# Shaping a minibinder against an SDR family oxidoreductase

The target is an SDR family oxidoreductase from Hyphomicrobiales.

Target sequence: MRAGIAVLAKHLADTLSGGGVRVNVVAPGYFDTGRVHKRIEALIVDEGLNRDAAIHRVASANPFGRIGTADELAELVGIIVGDRARYLNGTTIVIDGGSSSLVI

Starting binder: SSSLINAPFNQLRFSADGRPVSAPVSDSDEGVFARVLMDPDGQPIVFLAYAPKKKVAKKIEEIFKEAEENGDDLETILKKLYRDLKKILQ

A model of the two together, with the target as the first chain:
């Protein structure tokens, strides 16, 4: 499924390269954003966890034991789309603190 | 907390040097496009495009606006991008 997105992003990058277009994908883990906040609230409401326990549940998904910051994700996104990464095209970049075992 | 990634991601803009800006860019000549999309398993991905030509950037915006209005899935969005941008770039 994420591999299918990577193949499609690669094909799109190949097709559009003639116009100076670059296409890349980021596959994020849990970051301190609205989606993670909603996940934490669901754990509290639906499973009866206190906030610290709900945060711990989400944070323990990766070897760092923490949720990524919004700035960490935004900085990566900014590099990928900007002039500092003009040779980066057609790739998928996982940023998740090591939480997934991404296999082919 | 300040959210640069989730639903507000459609509001993100980046300068040509890749730094985020606080307001939407009204000039399509900068050509930076970032959208949070859901894969078939419901996992978020961030689709990133740099399209320096105004006509290309405008078409990308149109395809995503239409996708939001129609509820297009990821496969449909990508097919439209392939088809329509290929025609523009000739």
């Amino acid at each position: 499924m994420r591999a299918g997105i990577a193949v499609l992003a690669k094909h799109l990058a190949d097709t559009l390269s003639g116009g100076g277009v670059r296409v890349n994908v980021v596959a994020p883990g849990y970051f301190d954003t609205g989606r993670v906040h909603k996940r934490i609230e669901a754990l509290i409401v639906d499973e009866g966890l206190n906030r610290d326990a709900a945060i711990h549940r989400v944070a323990s998904a990766n070897p760092f034991g923490r949720i990524g910051t919004a700035d960490e994700l935004a900085e990566l996104v900014g590099i990928i789309v900007g002039d500092r990464a003009r040779y980066l095209n057609g790739t998928t970049i996982v940023i998740d603190g090591g939480s997934s075992s991404l296999v082919i | 907390s300040s959210s640069l990634i989730n639903a507000p991601f459609n509001q993100l803009r980046f300068s040509a040097d890749g730094r985020p800006v606080s307001a939407p860019v009204s000039d399509s000549d900068e050509g930076v496009f970032a959208r949070v999309l859901m894969d078939p398993d419901g996992q978020p991905i961030v689709f990133l495009a740099y399209a320096p030509k105004k006509k290309v950037a405008k078409k990308i915006e149109e395809i995503f606006k239409e996708a939001e209005e129609n509820g297009d899935d990821l496969e449909t969005i990508l097919k439209k991008l392939y088809r329509d941008l290929k025609k523009i770039l000739q």

Every structure here is predicted, and every verdict on binding is computed from those structures rather than measured.

## The helices and the tip of the second strand

The first candidate is F9M+F14I+G18A, with the starting binder as the reference. In the binder's first helix, F9 rests on target V77 and F14 on V77, G78 and V81, while loop residue G18 skims the surface around G78. Predicted binding is far weaker than the reference's. The binder shifts, M9 and A18 find no steady partner, and I14 ends up against target T33 and R35. Losing both rings may unseat this helix, though no swap is tested alone.

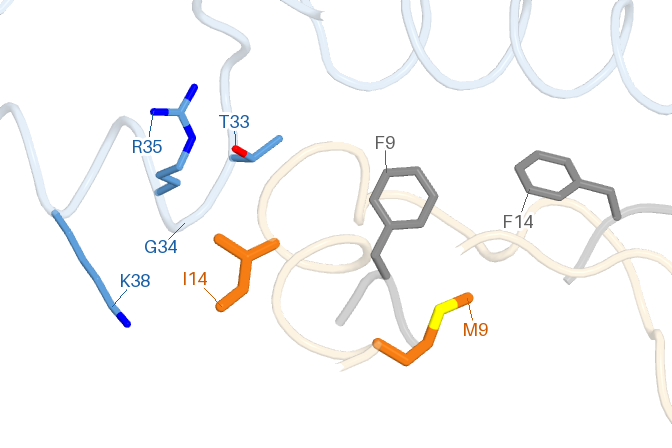
F14I and F9M near target T33, G34, R35 and K38, with the old binder laid onto the new pose; old side chains are gray, new ones orange and target residues blue. The close-ups each come from a single predicted structure, whose polar contacts are dashed; the discussion ignores those that don't recur across predictions.

Next comes P40S+L78F. Binder P40 is a loop residue with no steady target contact, and L78, in the third helix, lies against target L8. The modelled grip tightens. S40 also stays clear, but F78 spreads across target L8, A9 and L12. A broader hydrophobic side chain filling out that helix face is the likeliest explanation, although S40 could contribute. Both swaps enter the reference.

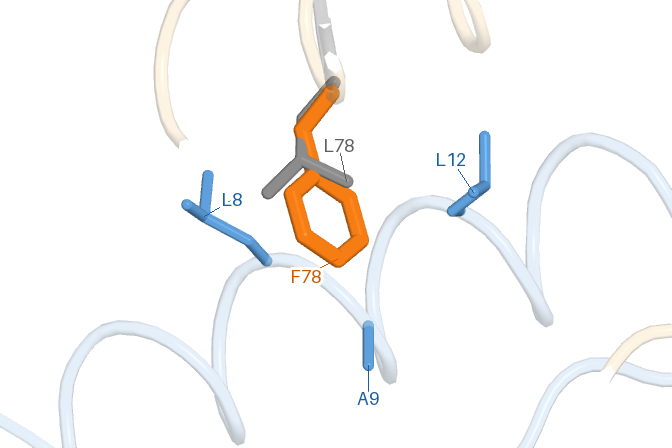
L78F beside target L8, A9 and L12.

Farther along the third helix, K86W replaces a lysine that leans on target T15. The predicted effect is strongly unfavorable. The binder no longer takes up a reliable pose, so there are no new contacts to read. Perhaps this spot suits a flexible chain, whose charge can reach water, better than a rigid ring.

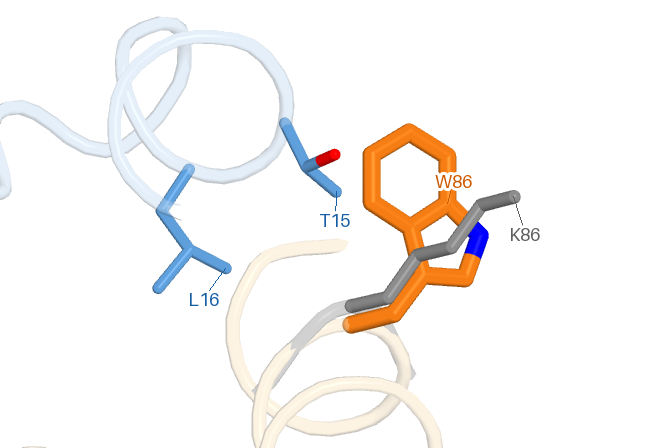
K86W with target T15 and L16.

A51G removes a methyl group at the end of the binder's second strand, where alanine just grazes target V21. Computed binding drops sharply. G51 brushes target G20, and farther away binder G42 loses its backbone hydrogen bond to target R35 and binder V46 its packing on target V26. Glycine's flexibility may loosen the whole strand.

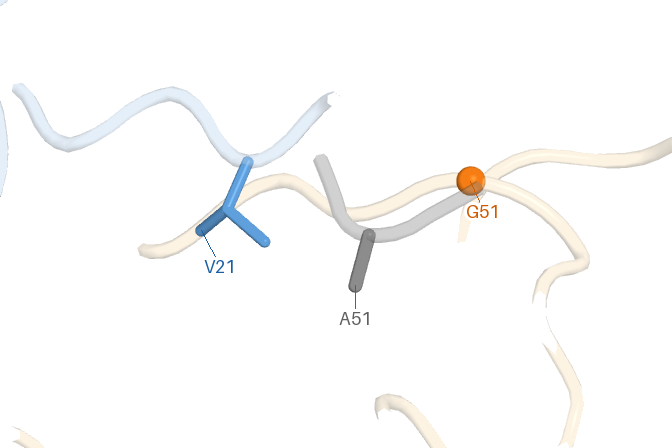
A51G next to target V21.

A51M puts a long side chain in place of that same alanine beside target V21. This candidate is predicted to bind far more weakly than the reference. No trustworthy pose emerges. Taken with the glycine result, this suggests a narrow size window, with alanine steadying the strand where methionine would crowd it.

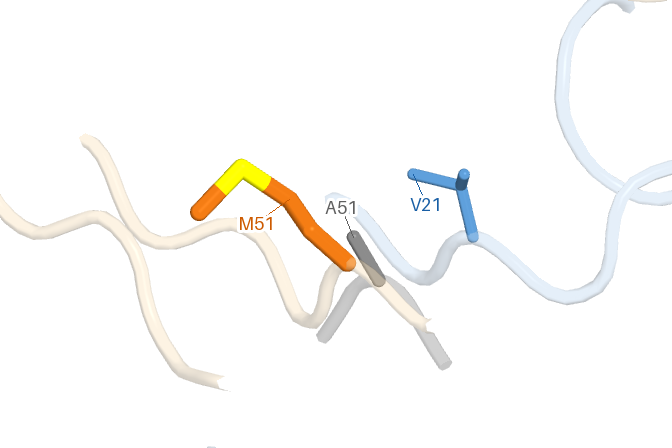
A51M next to target V21.

L89A trims the end of the third helix, where leucine covers target L16 and G19. The predicted grip neither tightens nor loosens, and the reference stands. A89 only skims target L16, G18 and G19, and binder M38 and G42 lose touch with target R35. Packing at this end of the helix seems to add little.

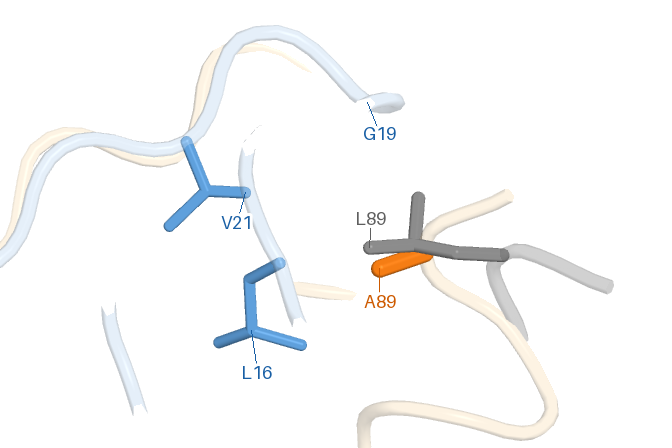
L89A near target L16, G19 and V21.

## Along the paired strand

L48D+A49S alters the middle of the second strand. Binder L48 pairs its backbone with target N24 and sets its side chain against V77, I80 and V81, while binder A49 lightly touches target R22. The computed effect on binding is severely unfavorable. The complex has no dependable pose. Forcing a carboxylate onto a hydrophobic patch is the obvious suspect, but S49 may share the blame.

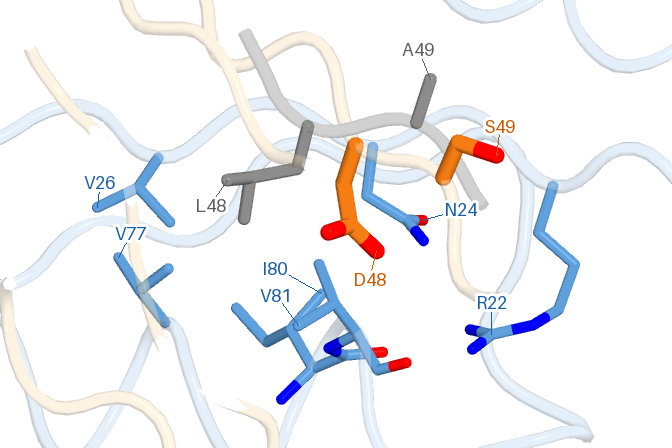
L48D and A49S, with the variant laid onto the earlier design's pose, among target R22, N24, V26, V77, I80 and V81.

In N10Q+D17A+Y82F, binder N10 in the first helix and D17 in a loop start without steady contacts, and Y82 in the third helix sits on target H11 and T15. Predicted binding stays level, so none of these is kept. Q10 remains free, A17 grazes target G78, and F82 adds target L12 to the tyrosine's partners. Meanwhile binder F9 picks up target T33 and L73, and F78 lets go of target A9. The tyrosine hydroxyl looks dispensable, unless the swaps offset one another.

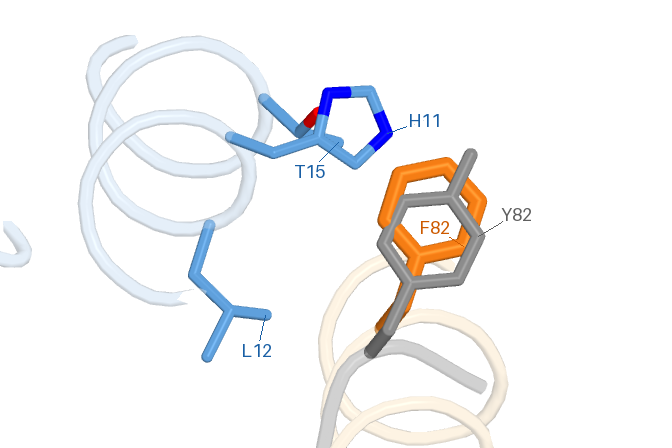
Y82F against target H11, L12 and T15.

Y50F takes the hydroxyl off a strand residue that both pairs with the backbone of target R22 and lies against that arginine. The model puts binding below that of the reference. F50 keeps both interactions, so the contacts do not explain the loss. Possibly a wholly nonpolar ring is a poor neighbor for arginine.

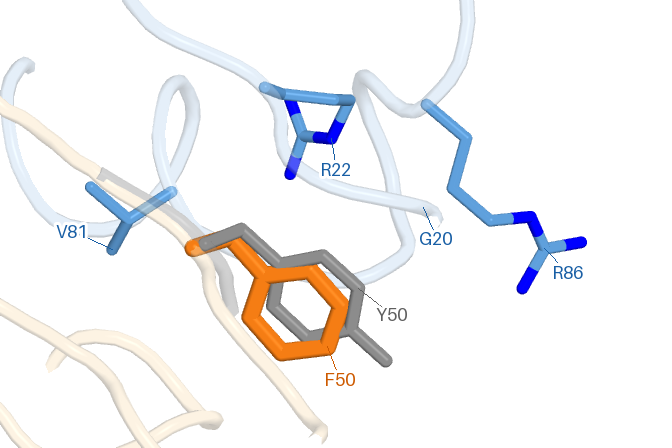
Y50F with target G20, R22, V81 and R86.

F9Y+A49D combines a swap in the first helix, where F9 has no steady contact in the current reference, with one at binder A49, which barely reaches target R22. The predicted grip loosens drastically. The binder finds no convincing pose. One might expect aspartate to welcome a nearby arginine, but it is a poor strand former and is costly to bury. Both candidates that make position 49 polar lose their pose, though each carries a second swap.

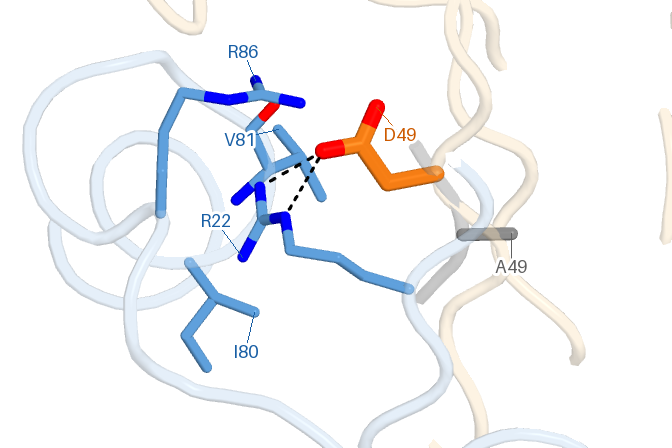
A49D near target R22, I80, V81 and R86.

Y50Q returns to the tyrosine that pairs with and rests on target R22. Its predicted effect is favorable, and it joins the reference. Q50 keeps the backbone pairing and trades ring packing for another hydrogen bond to R22. Elsewhere, binder E30 forms a salt bridge with target R86, L37 reaches target I5, and I45 reaches target A27. Since glutamine outdoes tyrosine and tyrosine outdoes phenylalanine, the position seems to want a polar group, ideally one that can accept a hydrogen bond from arginine.

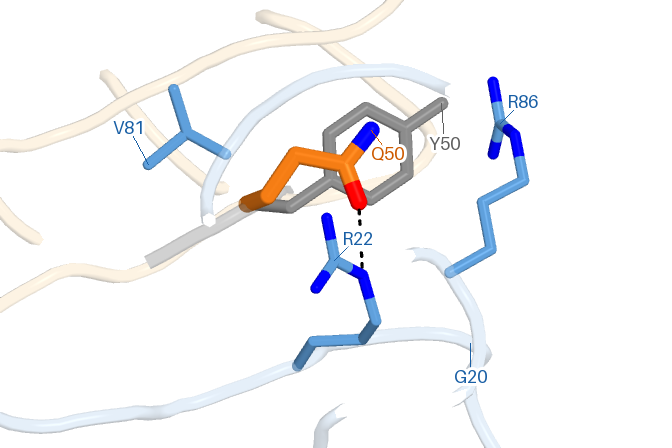
Y50Q with target G20, R22, V81 and R86.

V25I+I45V+Y82K touches three parts of the binder. V25 sits in a loop without steady contact, I45 in the second strand packs against target I5, V25 and A27, and Y82 rests on target T15. Computed binding rises, and all three swaps are carried forward. I25 grazes target V81, V45 keeps the isoleucine's partners, and K82 lies along target L12 and T15. Binder D39 gains a hydrogen bond to the backbone of target I5, while F47 loses target A9. The smaller valine may let the strand settle closer, but the credit cannot be divided.

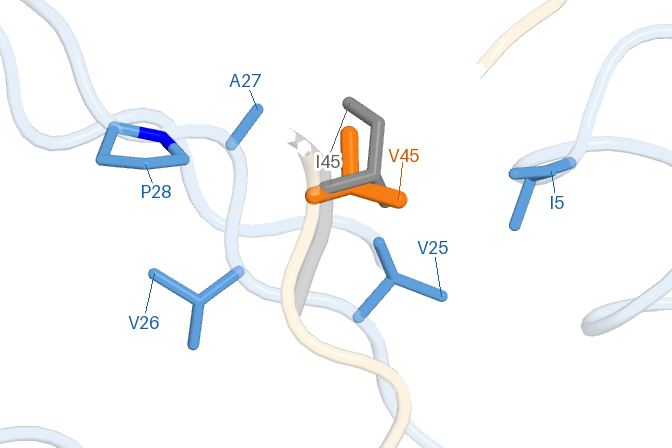
I45V among target I5, V25, V26, A27 and P28.

## Around the strand and its flanks

P52Y+K86Y places tyrosines at two sites. Binder P52, just past the second strand, sits on target G20 and V21, and K86 on target T15. Binding is predicted to be weaker than the reference's. Y52 holds G20 but loses V21, and Y86 only brushes T15 and L16. Both larger residues make poorer contact, so either could be responsible, and the result at 86 echoes the tryptophan.

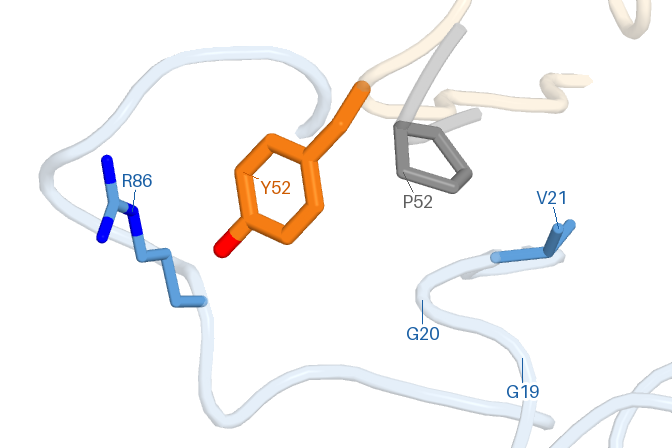
P52Y near target G19, G20, V21 and R86.

V46L enlarges a strand residue whose steady contact in this reference is backbone pairing with target V26. The modelled grip is about the same, and valine stays. L46 preserves the pairing and adds no packing. The backbone probably does the work here, leaving some freedom between similar hydrophobic side chains.

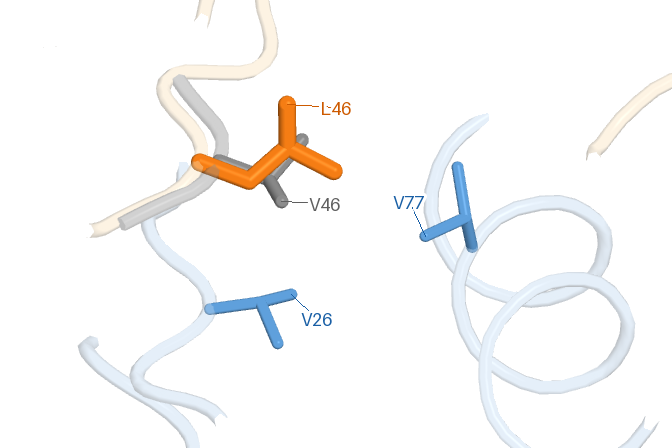
V46L beside target V26 and V77.

L37W changes a leucine in the binder's first strand that touches target I5. The predicted effect is heavily unfavorable. W37 still meets I5, but the binder shifts: D39 loses its hydrogen bond and packing with I5, and V45 comes off target V25. New contacts from binder Q43 to target Y30 and from P44 to target P28 evidently do not compensate. The indole seems too big for this corner.

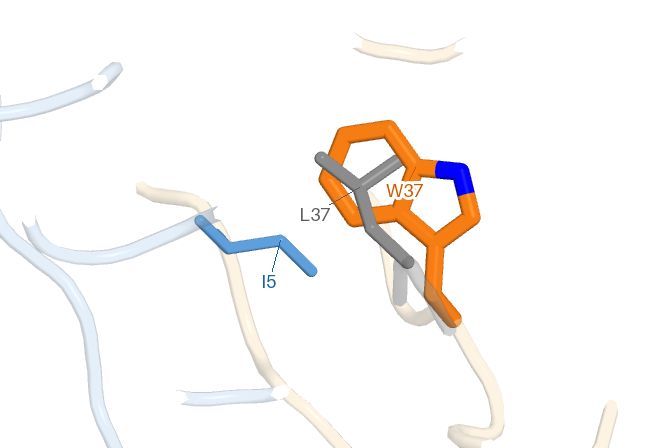
L37W against target I5.

F47L+K86H+L89V involves both strand and helix. Binder F47 rests on target L12 and V23, K86 on T15, and L89 on L16, G19 and V21. Predicted binding drops. L47 merely skims target A9 and V23 through V25, H86 grazes T15 and L16, and V89 retains only G19. Binder D39 also loses its hydrogen bond to target I5. Since alanine was tolerated at 89 in an earlier reference, the shrunken side chain at 47 and the ring at 86 are the likelier causes.

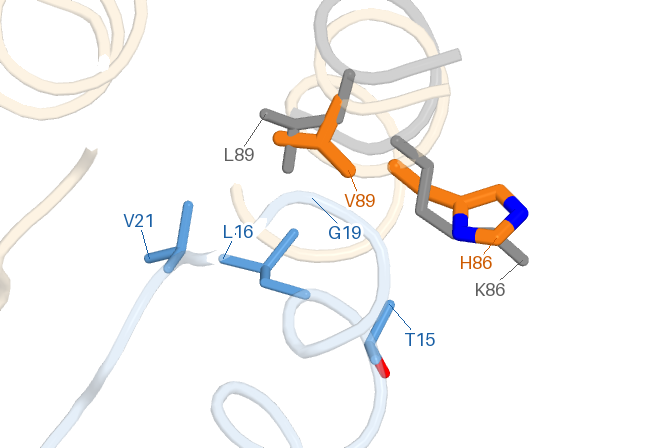
L89V and K86H near target T15, L16, G19 and V21.

## What this target wants

The best design carries V25I+P40S+I45V+Y50Q+L78F+Y82K. It is predicted to bind far better than the starting binder, with a confidently modelled interface.

Final binder: SSSLINAPFNQLRFSADGRPVSAPISDSDEGVFARVLMDSDGQPVVFLAQAPKKKVAKKIEEIFKEAEENGDDLETIFKKLKRDLKKILQ

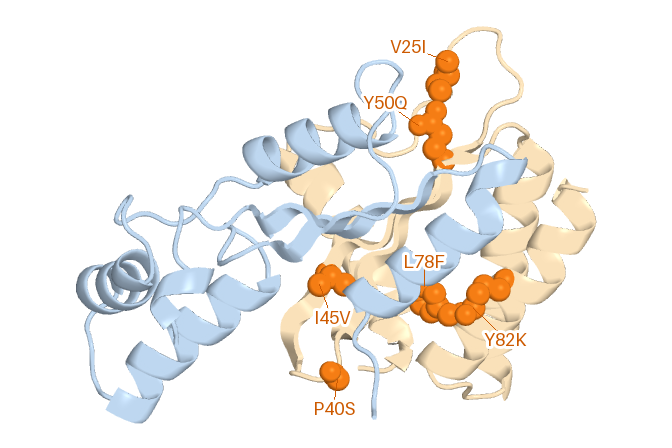
The whole final complex, with the target pale blue, the binder pale orange and the side chains that differ from the start shown as orange spheres.

The predictions favor a binder that extends the target's sheet, pairing the backbones of binder 46, 48 and 50 with target V26, N24 and R22. That strand does best with hydrophobic side chains at 45, 47 and 48: valine against target I5, V25 and A27, phenylalanine against L12 and V23, and leucine against V77, I80 and V81. At 50, the preference is for a polar partner for target R22, with glutamine the best of those tried.

The third helix should present a hydrophobic face to the target helix running from I5 to L16, through binder L74, F78, L81 and L85, with flexible lysines at 82 and 86 lying over target T15. There is some latitude at binder 46 and 89.

The models argue against a bulky ring at 37, rings at 86, and either glycine or a long side chain in place of A51. On the less direct evidence of combined swaps, they also discourage polar residues at 48 and 49, shrinking F47, replacing P52 with tyrosine, and removing the rings at 9 and 14 together.